# Substitutions in a minibinder against 6-pyruvoyl tetrahydrobiopterin synthase

The starting design was a 93-residue helical minibinder that rested its second and third helices against 6-pyruvoyl tetrahydrobiopterin synthase from Ferroplasma. All structures and outcomes here were computed, and none was confirmed by experiment.

Target sequence: MYRIEVIGSLKGLTWSSGHYVPDNEKCKNFHGHDYSIDVIIDSEEVEKSGMAIDFTIVKKSIKPVIEGMDHKFMVPETDIRQNSNPNFIDIYVEDNYRGTMSKNDIFVFPYPTDTAEFIAKYCYKEIFGRLLRIMHQFKLRVIIHEGPGNTAAYWEK

Starting binder sequence: GREERAKRRIRLLRAEIQQVLRDLEAGRIGRARARARIIDLSMEASQAAEDVSNRERVNAFYEAFYDFFNMGSSPRVFEYVPGILEALRVFAQ

Backbone model:
């Protein structure tokens, strides 16, 4: 078994996003974090070159995913209601109005909450799908850093 | 055996992907959630496809799935789902 690690904080795989987490006294308010991502790939095999996968290719699989969230306010799709002006959206949490934002400022998040755990799951799914064309036998783990020292990880068996 | 169970699983997953498209068209689900669901279903299908012995069909599926990913958040992303569905149909035969 071989392991490849890309330590995103040391490789510039970082971004900033705003969000909120319902049902949390502090995190329910709009706020933001600096994020970084680590990616771990386990493979039983290496190619003829001796590499399981080129580090450059791994980074190319990561960058589009994090760039989509960078400098955006993350809003779960289920919290979005259409504004009468189509360039804007309204944010509602449990039928309570929270604000109006330009569509250009948001990233529409596909899960009901955008905690570090669900961001890890989102990134996992996006990166895994991009790697499938390149590798067919591997295990993937994604680690999201929410500022220094706080991490959440996602992987599948 | 294992291959027949995999084919049955793939047929079910294919039907679920078709249902996601119907839900999207009907407005029951938004684009971000529909895309995420199709990814989940396609990943389960890729795992089931490993028990099917035709590597060329597996590779064709991975190319169709990768093309879908390259569209990102574009509304046109769902135009690539028929390619995924066709690749899965061929697996399950």
């Amino acid at each position: 078994m071989y392991r490849i690690e890309v330590i995103g904080s040391l490789k510039g795989l970082t971004w900033s996003s705003g969000h909120y987490v319902p049902d949390n006294e502090k995190c329910k308010n709009f706020h933001g974090h600096d994020y970084s991502i680590d990616v771990i790939i386990d493979s039983e095999e290496v190619e003829k070159s001796g590499m399981a996968i080129d580090f450059t290719i791994v980074k190319k699989s990561i960058k589009p995913v994090i760039e989509g969230m960078d400098h955006k306010f993350m809003v779960p799709e289920t919290d979005i209601r259409q504004n009468s002006n189509p360039n804007f959206i309204d944010i509602y949490v449990e039928d309570n109005y929270r604000g109006t934002m330009s569509k250009n400022d948001i990233f529409v998040f596909p899960y009901p909450t955008d905690t570090a755990e669900f961001i890890a799951k989102y990134c996992y799914k996006e990166i895994f799908g991009r790697l499938l064309r390149i590798m067919h036998q591997f295990k993937l783990r994604v680690i999201i850093h929410e500022g220094p020292g706080n991490t959440a990880a996602y992987w599948e068996k | 055996g294992r291959e027949e169970r995999a084919k049955r699983r793939i047929r079910l997953l294919r039907a679920e992907i078709q249902q996601v498209l119907r839900d999207l068209e009907a407005g029951r689900i938004g684009r971000a959630r529909a895309r995420a669901r199709i990814i989940d279903l396609s990943m389960e299908a890729s795992q089931a496809a490993e028990d099917v012995s035709n590597r060329e069909r597996v590779n064709a599926f991975y190319e169709a799935f990768y093309d879908f990913f390259n569209m990102g958040s574009s509304p046109r992303v769902f135009e690539y789902v028929p390619g995924i569905l066709e690749a899965l149909r061929v697996f399950a035969q």

At the start of binder helix 2, the backbone hydrogen-bonded to target Glu77, while Ala32, Arg33 and Ala36 gathered around target Pro110. Binder Ile39, Met43, Tyr62, Phe65, Tyr66 and Phe69 covered a target helix from Lys125 to Arg133. Salt bridges joined binder Arg35, Asp40 and Glu63 to target Glu126, Lys125 and Arg133, respectively.

Each trial modified the incumbent, the best design so far, and was compared with it. Residues below are the binder's unless assigned to the target.

## Trial 1: Glu63 to Tyr

Changing glutamate 63 to tyrosine was expected to give a much weaker binder. This helix 3 glutamate had paired with target Arg133, and the variant could not be placed reliably. A neutral ring cannot form that salt bridge, which may explain the loss.

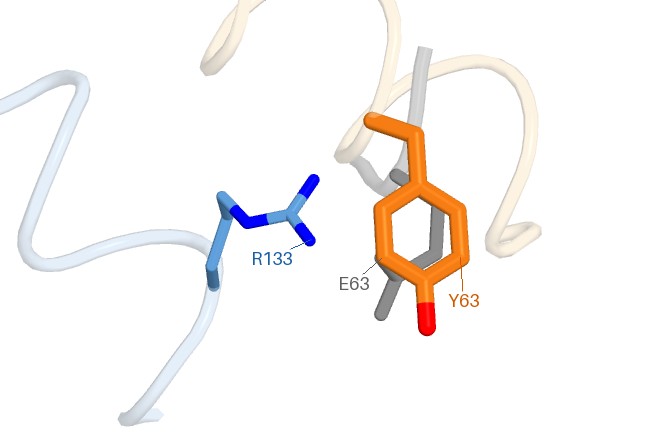
Glutamate 63 to tyrosine beside target Arg133, with the old side chain gray, the new one orange and the target blue. Throughout, dashed lines are the polar contacts of just the one model drawn; the description keeps to bonds found in a majority of the models.

## Trial 2: Glu50 to Asn

Glutamate 50 to asparagine left predicted binding about the same, and the incumbent stayed. The helix 2 glutamate had only grazed target His136 and Gln137, and asparagine found no lasting partner. Elsewhere, Phe65 lost contact with target Gly129 and Phe69 with target Glu126, at no evident cost.

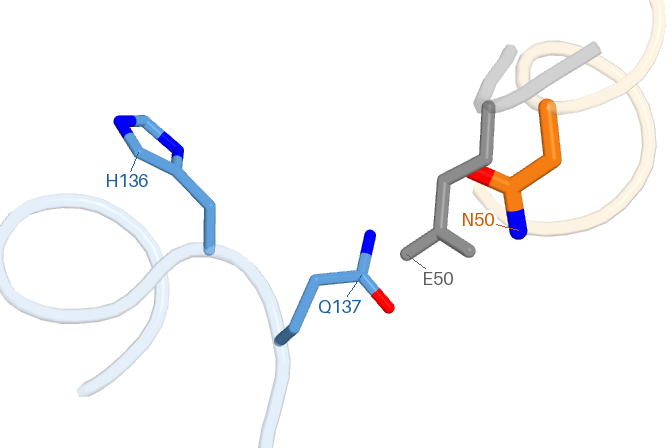
Glutamate 50 to asparagine near target His136 and Gln137.

## Trial 3: Arg35 to Lys, Met43 to Trp, Glu50 to Asn

With arginine 35 to lysine, methionine 43 to tryptophan and glutamate 50 to asparagine, the design was expected to be a far weaker binder. No dependable complex emerged. Met43 had lain against target Lys125 and Phe128, where tryptophan may be too bulky, though altering Arg35's salt bridge could also have mattered.

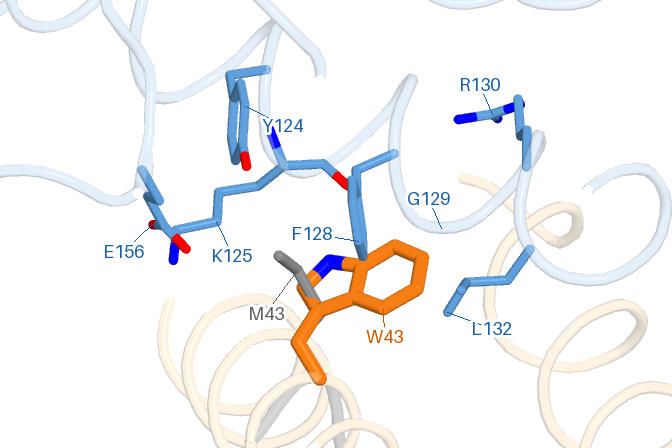
Methionine 43 to tryptophan, overlaid on the earlier pose near target Lys125 and Phe128.

## Trial 4: Arg35 to Tyr, Arg55 to Met, Glu63 to Asp

Combining arginine 35 to tyrosine, arginine 55 to methionine and glutamate 63 to aspartate sharply weakened predicted binding. The variant's placement was uncertain. Arg55 had no stable target contact, so likelier causes were losing the charge facing target Glu126 or shortening the acid facing target Arg133.

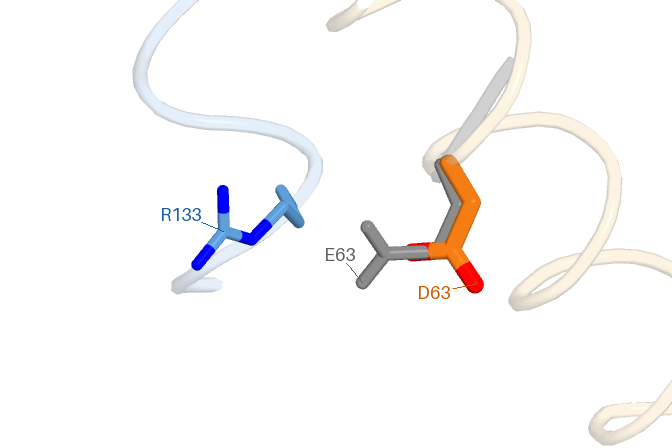
Glutamate 63 to aspartate, overlaid on the earlier pose beside target Arg133.

## Trial 5: Met43 to Leu, Ser73 to Gln

Methionine 43 to leucine with serine 73 to glutamine was expected to make a much stronger binder, which became the incumbent. Leucine kept methionine's contacts with target Lys125 and Phe128, while the loop glutamine brushed target Tyr122, where serine had made no lasting contact. The less flexible leucine may have suited the patch better, but neither substitution was tested alone.

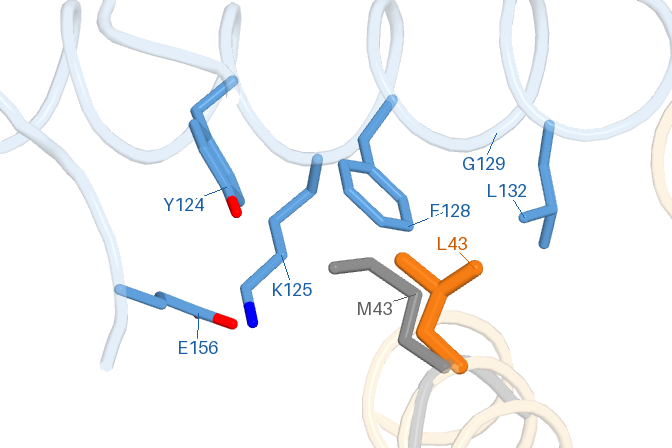
Methionine 43 to leucine among target Lys125, Phe128 and Leu132.

## Trial 6: Ala32 to Val, Arg33 to Met

Alanine 32 to valine and arginine 33 to methionine gave a binder of similar expected strength and were not kept. Both positions retained their backbone hydrogen bonds to target Glu77 and their contact with target Pro110. This suggested that Arg33's charge was dispensable.

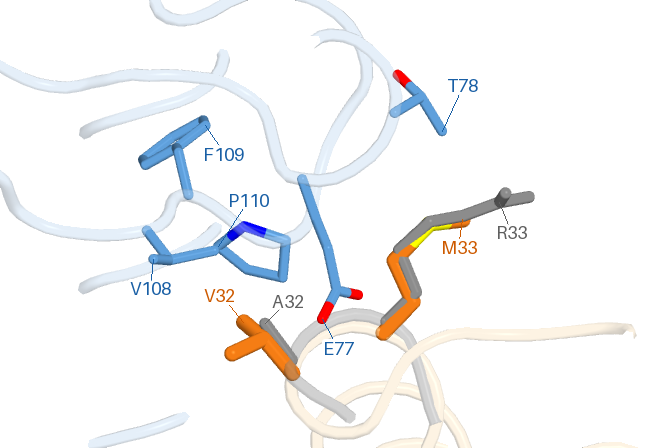
Alanine 32 to valine and arginine 33 to methionine around target Glu77, Val108 and Pro110.

## Trial 7: Gly30 to Thr, Arg33 to Ile, Tyr62 to Trp

Together, glycine 30 to threonine, arginine 33 to isoleucine and tyrosine 62 to tryptophan were expected to yield a far weaker binder. It had no clear binding mode. Branched side chains may have distorted the entry to helix 2 near target Glu77, or tryptophan may have crowded target Leu132, on which Tyr62 had rested.

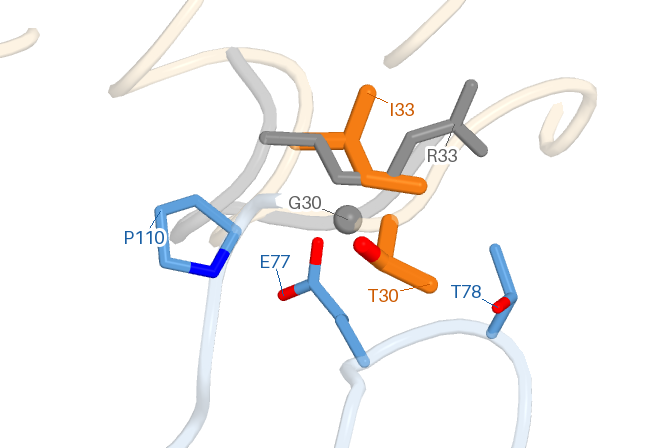
Glycine 30 to threonine and arginine 33 to isoleucine, overlaid on the earlier pose near target Glu77, Thr78 and Pro110.

## Trial 8: Gly30 to Asn, Tyr66 to Gln

After glycine 30 to asparagine and tyrosine 66 to glutamine, predicted binding fell steeply. Tyr66 had leaned on target Arg133 and hydrogen-bonded to the target backbone at Gly129 and Arg133. The variant's position was unresolved, perhaps for want of that ring or of the loop glycine's flexibility.

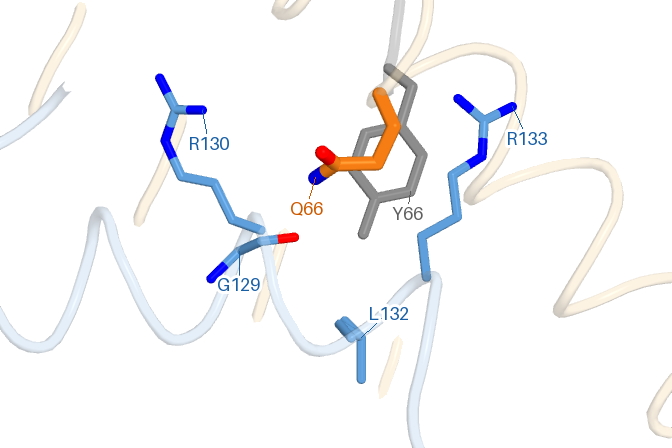
Tyrosine 66 to glutamine, overlaid on the earlier pose near target Gly129 and Arg133.

## Trial 9: Arg31 to Glu, Gln47 to Ile

Arginine 31 to glutamate plus glutamine 47 to isoleucine was expected to produce a much weaker binder. No trustworthy arrangement was found. Gln47 had only skimmed target Glu156, whereas Arg31's backbone had bonded to target Glu77, so repulsion between neighbouring acids was one possible cause.

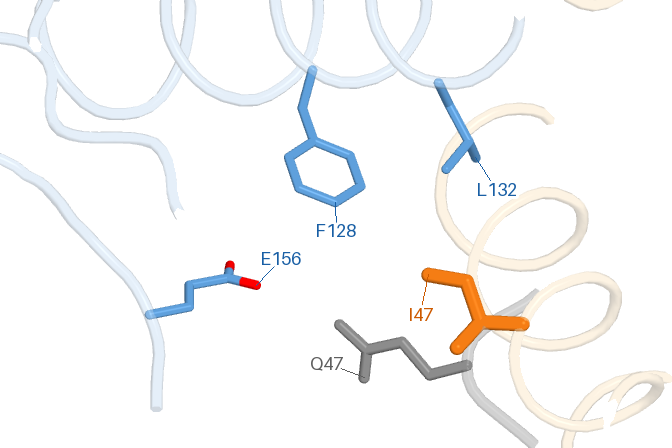
Glutamine 47 to isoleucine, overlaid on the earlier pose near target Phe128, Leu132 and Glu156.

## Trial 10: Asp40 to Trp

Aspartate 40 to tryptophan greatly reduced expected binding strength. A large neutral ring replaced the helix 2 acid that had paired with target Lys125, and the binder could no longer be positioned with confidence. Lost charge and added bulk were both plausible reasons.

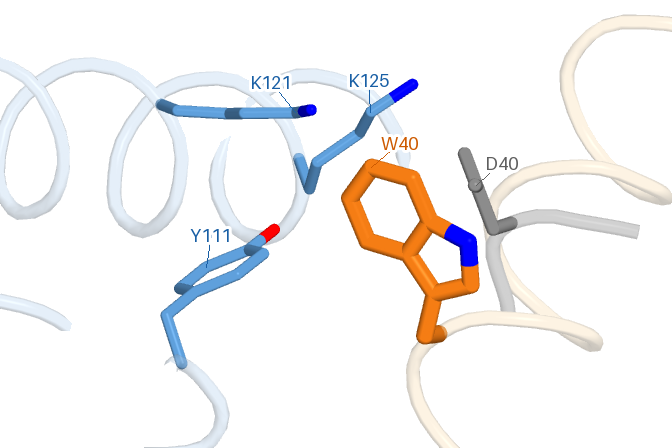
Aspartate 40 to tryptophan near target Tyr111, Lys121 and Lys125.

## Trial 11: Ala32 to Lys, Arg33 to Thr

The variant carrying alanine 32 to lysine and arginine 33 to threonine was expected to be a far weaker binder. Its docking was uncertain. Since valine and methionine had been tolerated here, the patch at target Val108 and Pro110 may have disfavored a charge at 32 or a short, branched residue at 33.

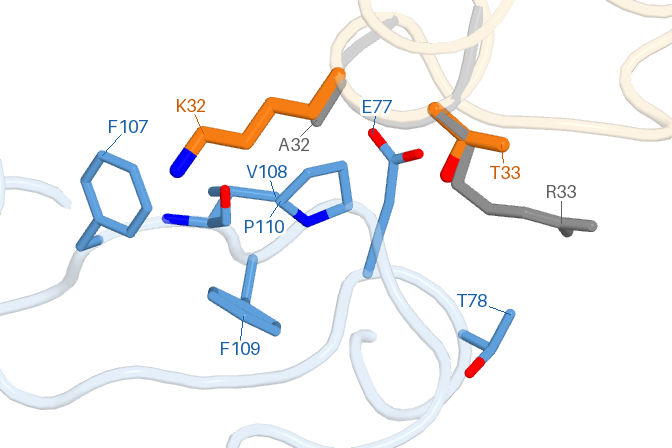
Alanine 32 to lysine and arginine 33 to threonine, overlaid on the earlier pose near target Glu77, Val108 and Pro110.

## Trial 12: Arg35 to Met, Ile39 to Ser, Leu43 to Gly

Changing arginine 35 to methionine, isoleucine 39 to serine and leucine 43 to glycine gave a much weaker predicted binder. Helix 2 lost the charge facing target Glu126 and the hydrocarbon near target Lys125 and Phe128, and no reliable fit remained. Glycine may also have loosened the helix.

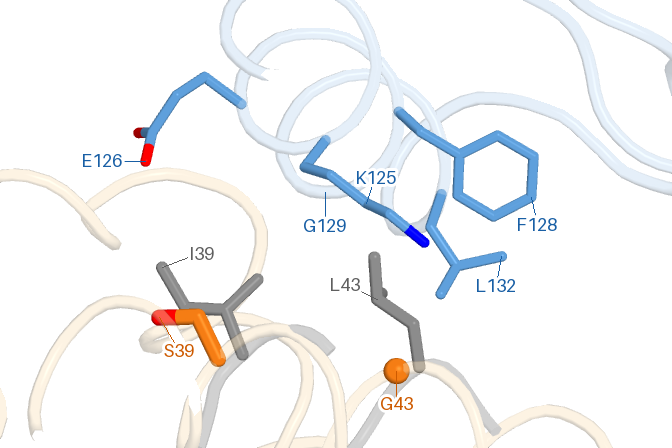
Isoleucine 39 to serine and leucine 43 to glycine, overlaid on the earlier pose near target Lys125, Glu126 and Phe128.

## Trial 13: Leu12 to Glu, Glu50 to Asn, Phe69 to Leu

With leucine 12 to glutamate, glutamate 50 to asparagine and phenylalanine 69 to leucine, the design was expected to be a stronger binder and became the incumbent. Position 12 stayed off the interface, and Asn50 just reached target Gln137. Leu69 gave up contact with target Glu126, kept target Gly129 and Arg130, and added a backbone hydrogen bond to that arginine.

Elsewhere, Tyr62 met target Arg133, Asn70 hydrogen-bonded to target Arg130, and Gln73 bonded to the backbone of target Val108. The smaller leucine may have let helix 3 settle closer, though its effect was not isolated.

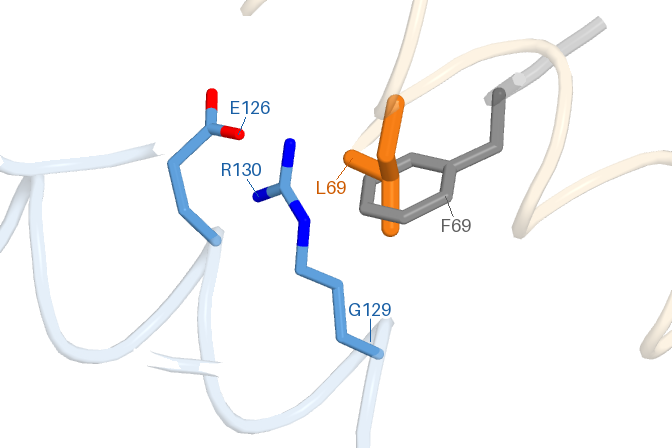
Phenylalanine 69 to leucine beside target Glu126, Gly129 and Arg130.

## Trial 14: Ala36 to Val, Ile39 to Met, Leu69 to Tyr

Alanine 36 to valine, isoleucine 39 to methionine and leucine 69 to tyrosine were expected to make a far weaker binder. Val36 added contact with target Tyr111, Met39 stayed on target Lys125, and Tyr69 bonded to that lysine's backbone. However, Leu43 left the same lysine and Asn70 lost its bond to target Arg130, suggesting that added bulk displaced more useful contacts.

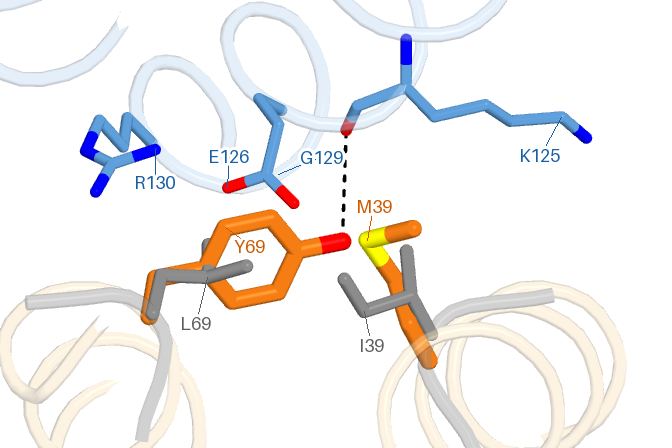
Isoleucine 39 to methionine and leucine 69 to tyrosine near target Lys125, Glu126 and Arg130.

## Trial 15: Phe91 to Ile

Phenylalanine 91 to isoleucine was expected to give a stronger binder and was carried forward. Neither side chain at this helix 4 position steadily touched the target, so the contacts did not explain the gain.

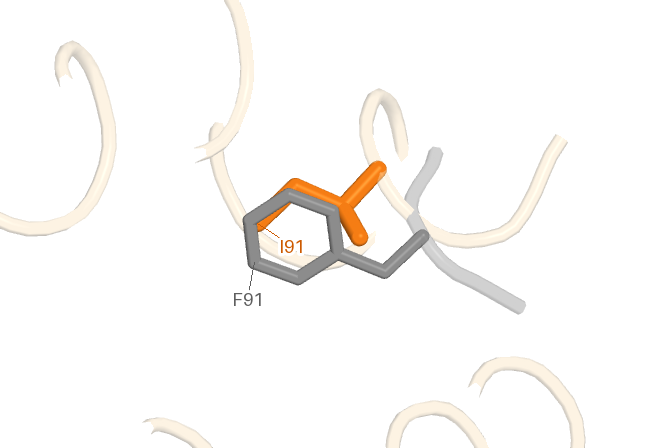
Phenylalanine 91 to isoleucine, with no target residue close enough to draw.

## Trial 16: Ser46 to Asp

With serine 46 to aspartate, a weaker binder was expected. Both residues sat against target Leu132 from helix 2. That nonpolar neighbour probably suited a small neutral group better than a carboxylate, which is costly to shield from water.

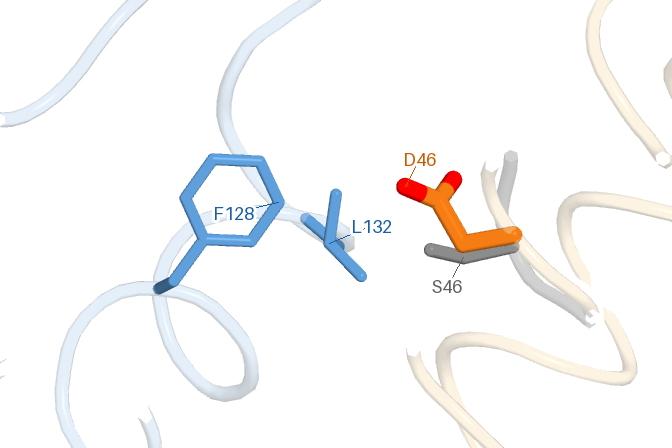
Serine 46 to aspartate beside target Phe128 and Leu132.

## Trial 17: Glu63 to Asp, Phe65 to Asp

Glutamate 63 to aspartate with phenylalanine 65 to aspartate cut predicted binding severely. Asp63 kept the salt bridge to target Arg133 but no longer lay along it. Asp65 lost the ring's contacts with target Gly129 and Leu132, and Arg33 slipped off target Thr78 and Pro110. Charge in a hydrophobic seat was a plausible cause, but the two substitutions were not separated.

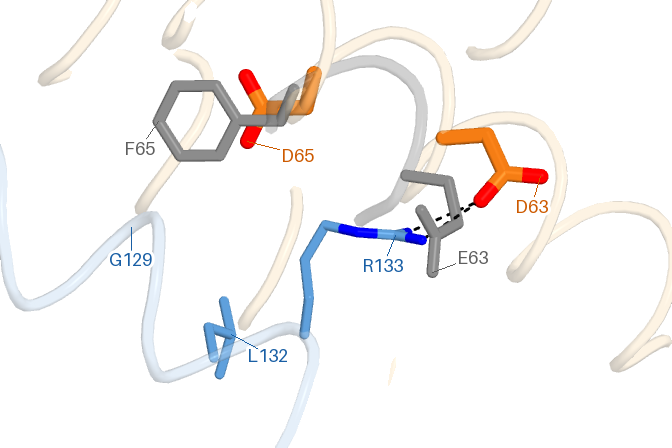
Glutamate 63 to aspartate and phenylalanine 65 to aspartate near target Gly129, Leu132 and Arg133.

## Trial 18: Asp40 to Gln

Aspartate 40 to glutamine was expected to leave a much weaker binder. As with tryptophan, no convincing complex was modelled. That two such different neutral residues fared alike pointed to the lost salt bridge with target Lys125.

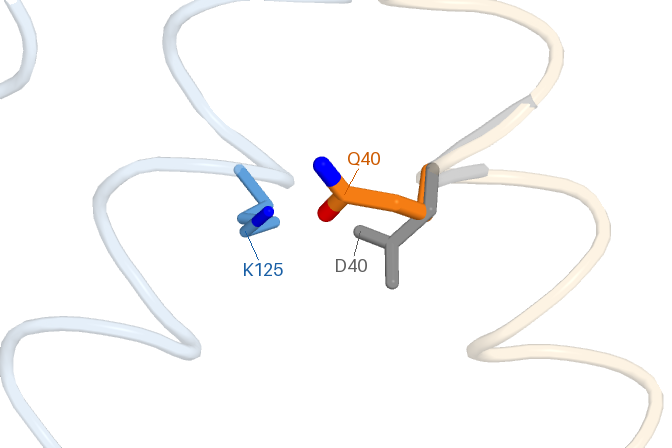
Aspartate 40 to glutamine, overlaid on the earlier pose beside target Lys125.

## The final design

The best design came from trial 15 and was expected to be a much stronger binder than the start, with a confidently predicted interface. Its new residues were Glu12, Leu43, Asn50, Leu69, Gln73 and Ile91.

Final binder sequence: GREERAKRRIRELRAEIQQVLRDLEAGRIGRARARARIIDLSLEASQAANDVSNRERVNAFYEAFYDFLNMGQSPRVFEYVPGILEALRVIAQ

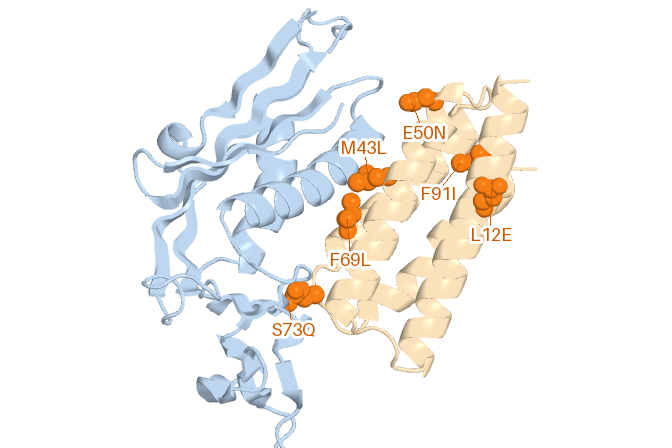
The final complex, with the target pale blue, the binder pale orange and side chains that differ from the start as orange spheres.

## What this target wants

The predictions favored nonpolar cover over the target helix, flanked by complementary charges. The clearest preferences were Asp40 opposite target Lys125 and Glu63 opposite target Arg133. Support for Arg35 opposite target Glu126 came only from combined substitutions.

The best models had leucines at 43 and 69, aromatic rings at 62, 65 and 66, and hydrogen-bonding amides at 70 and 73. They anchored the backbone of 31 to 33 on target Glu77, with small nonpolar residues at 32 and 36 and a long side chain at 33.

The predictions disfavored neutral replacements at 40 or 63 and an acid at 46. Less certainly, they argued against charge at 32 or 65, replacing Gly30, and extra bulk at 36, 43 or 69, even when it added contacts.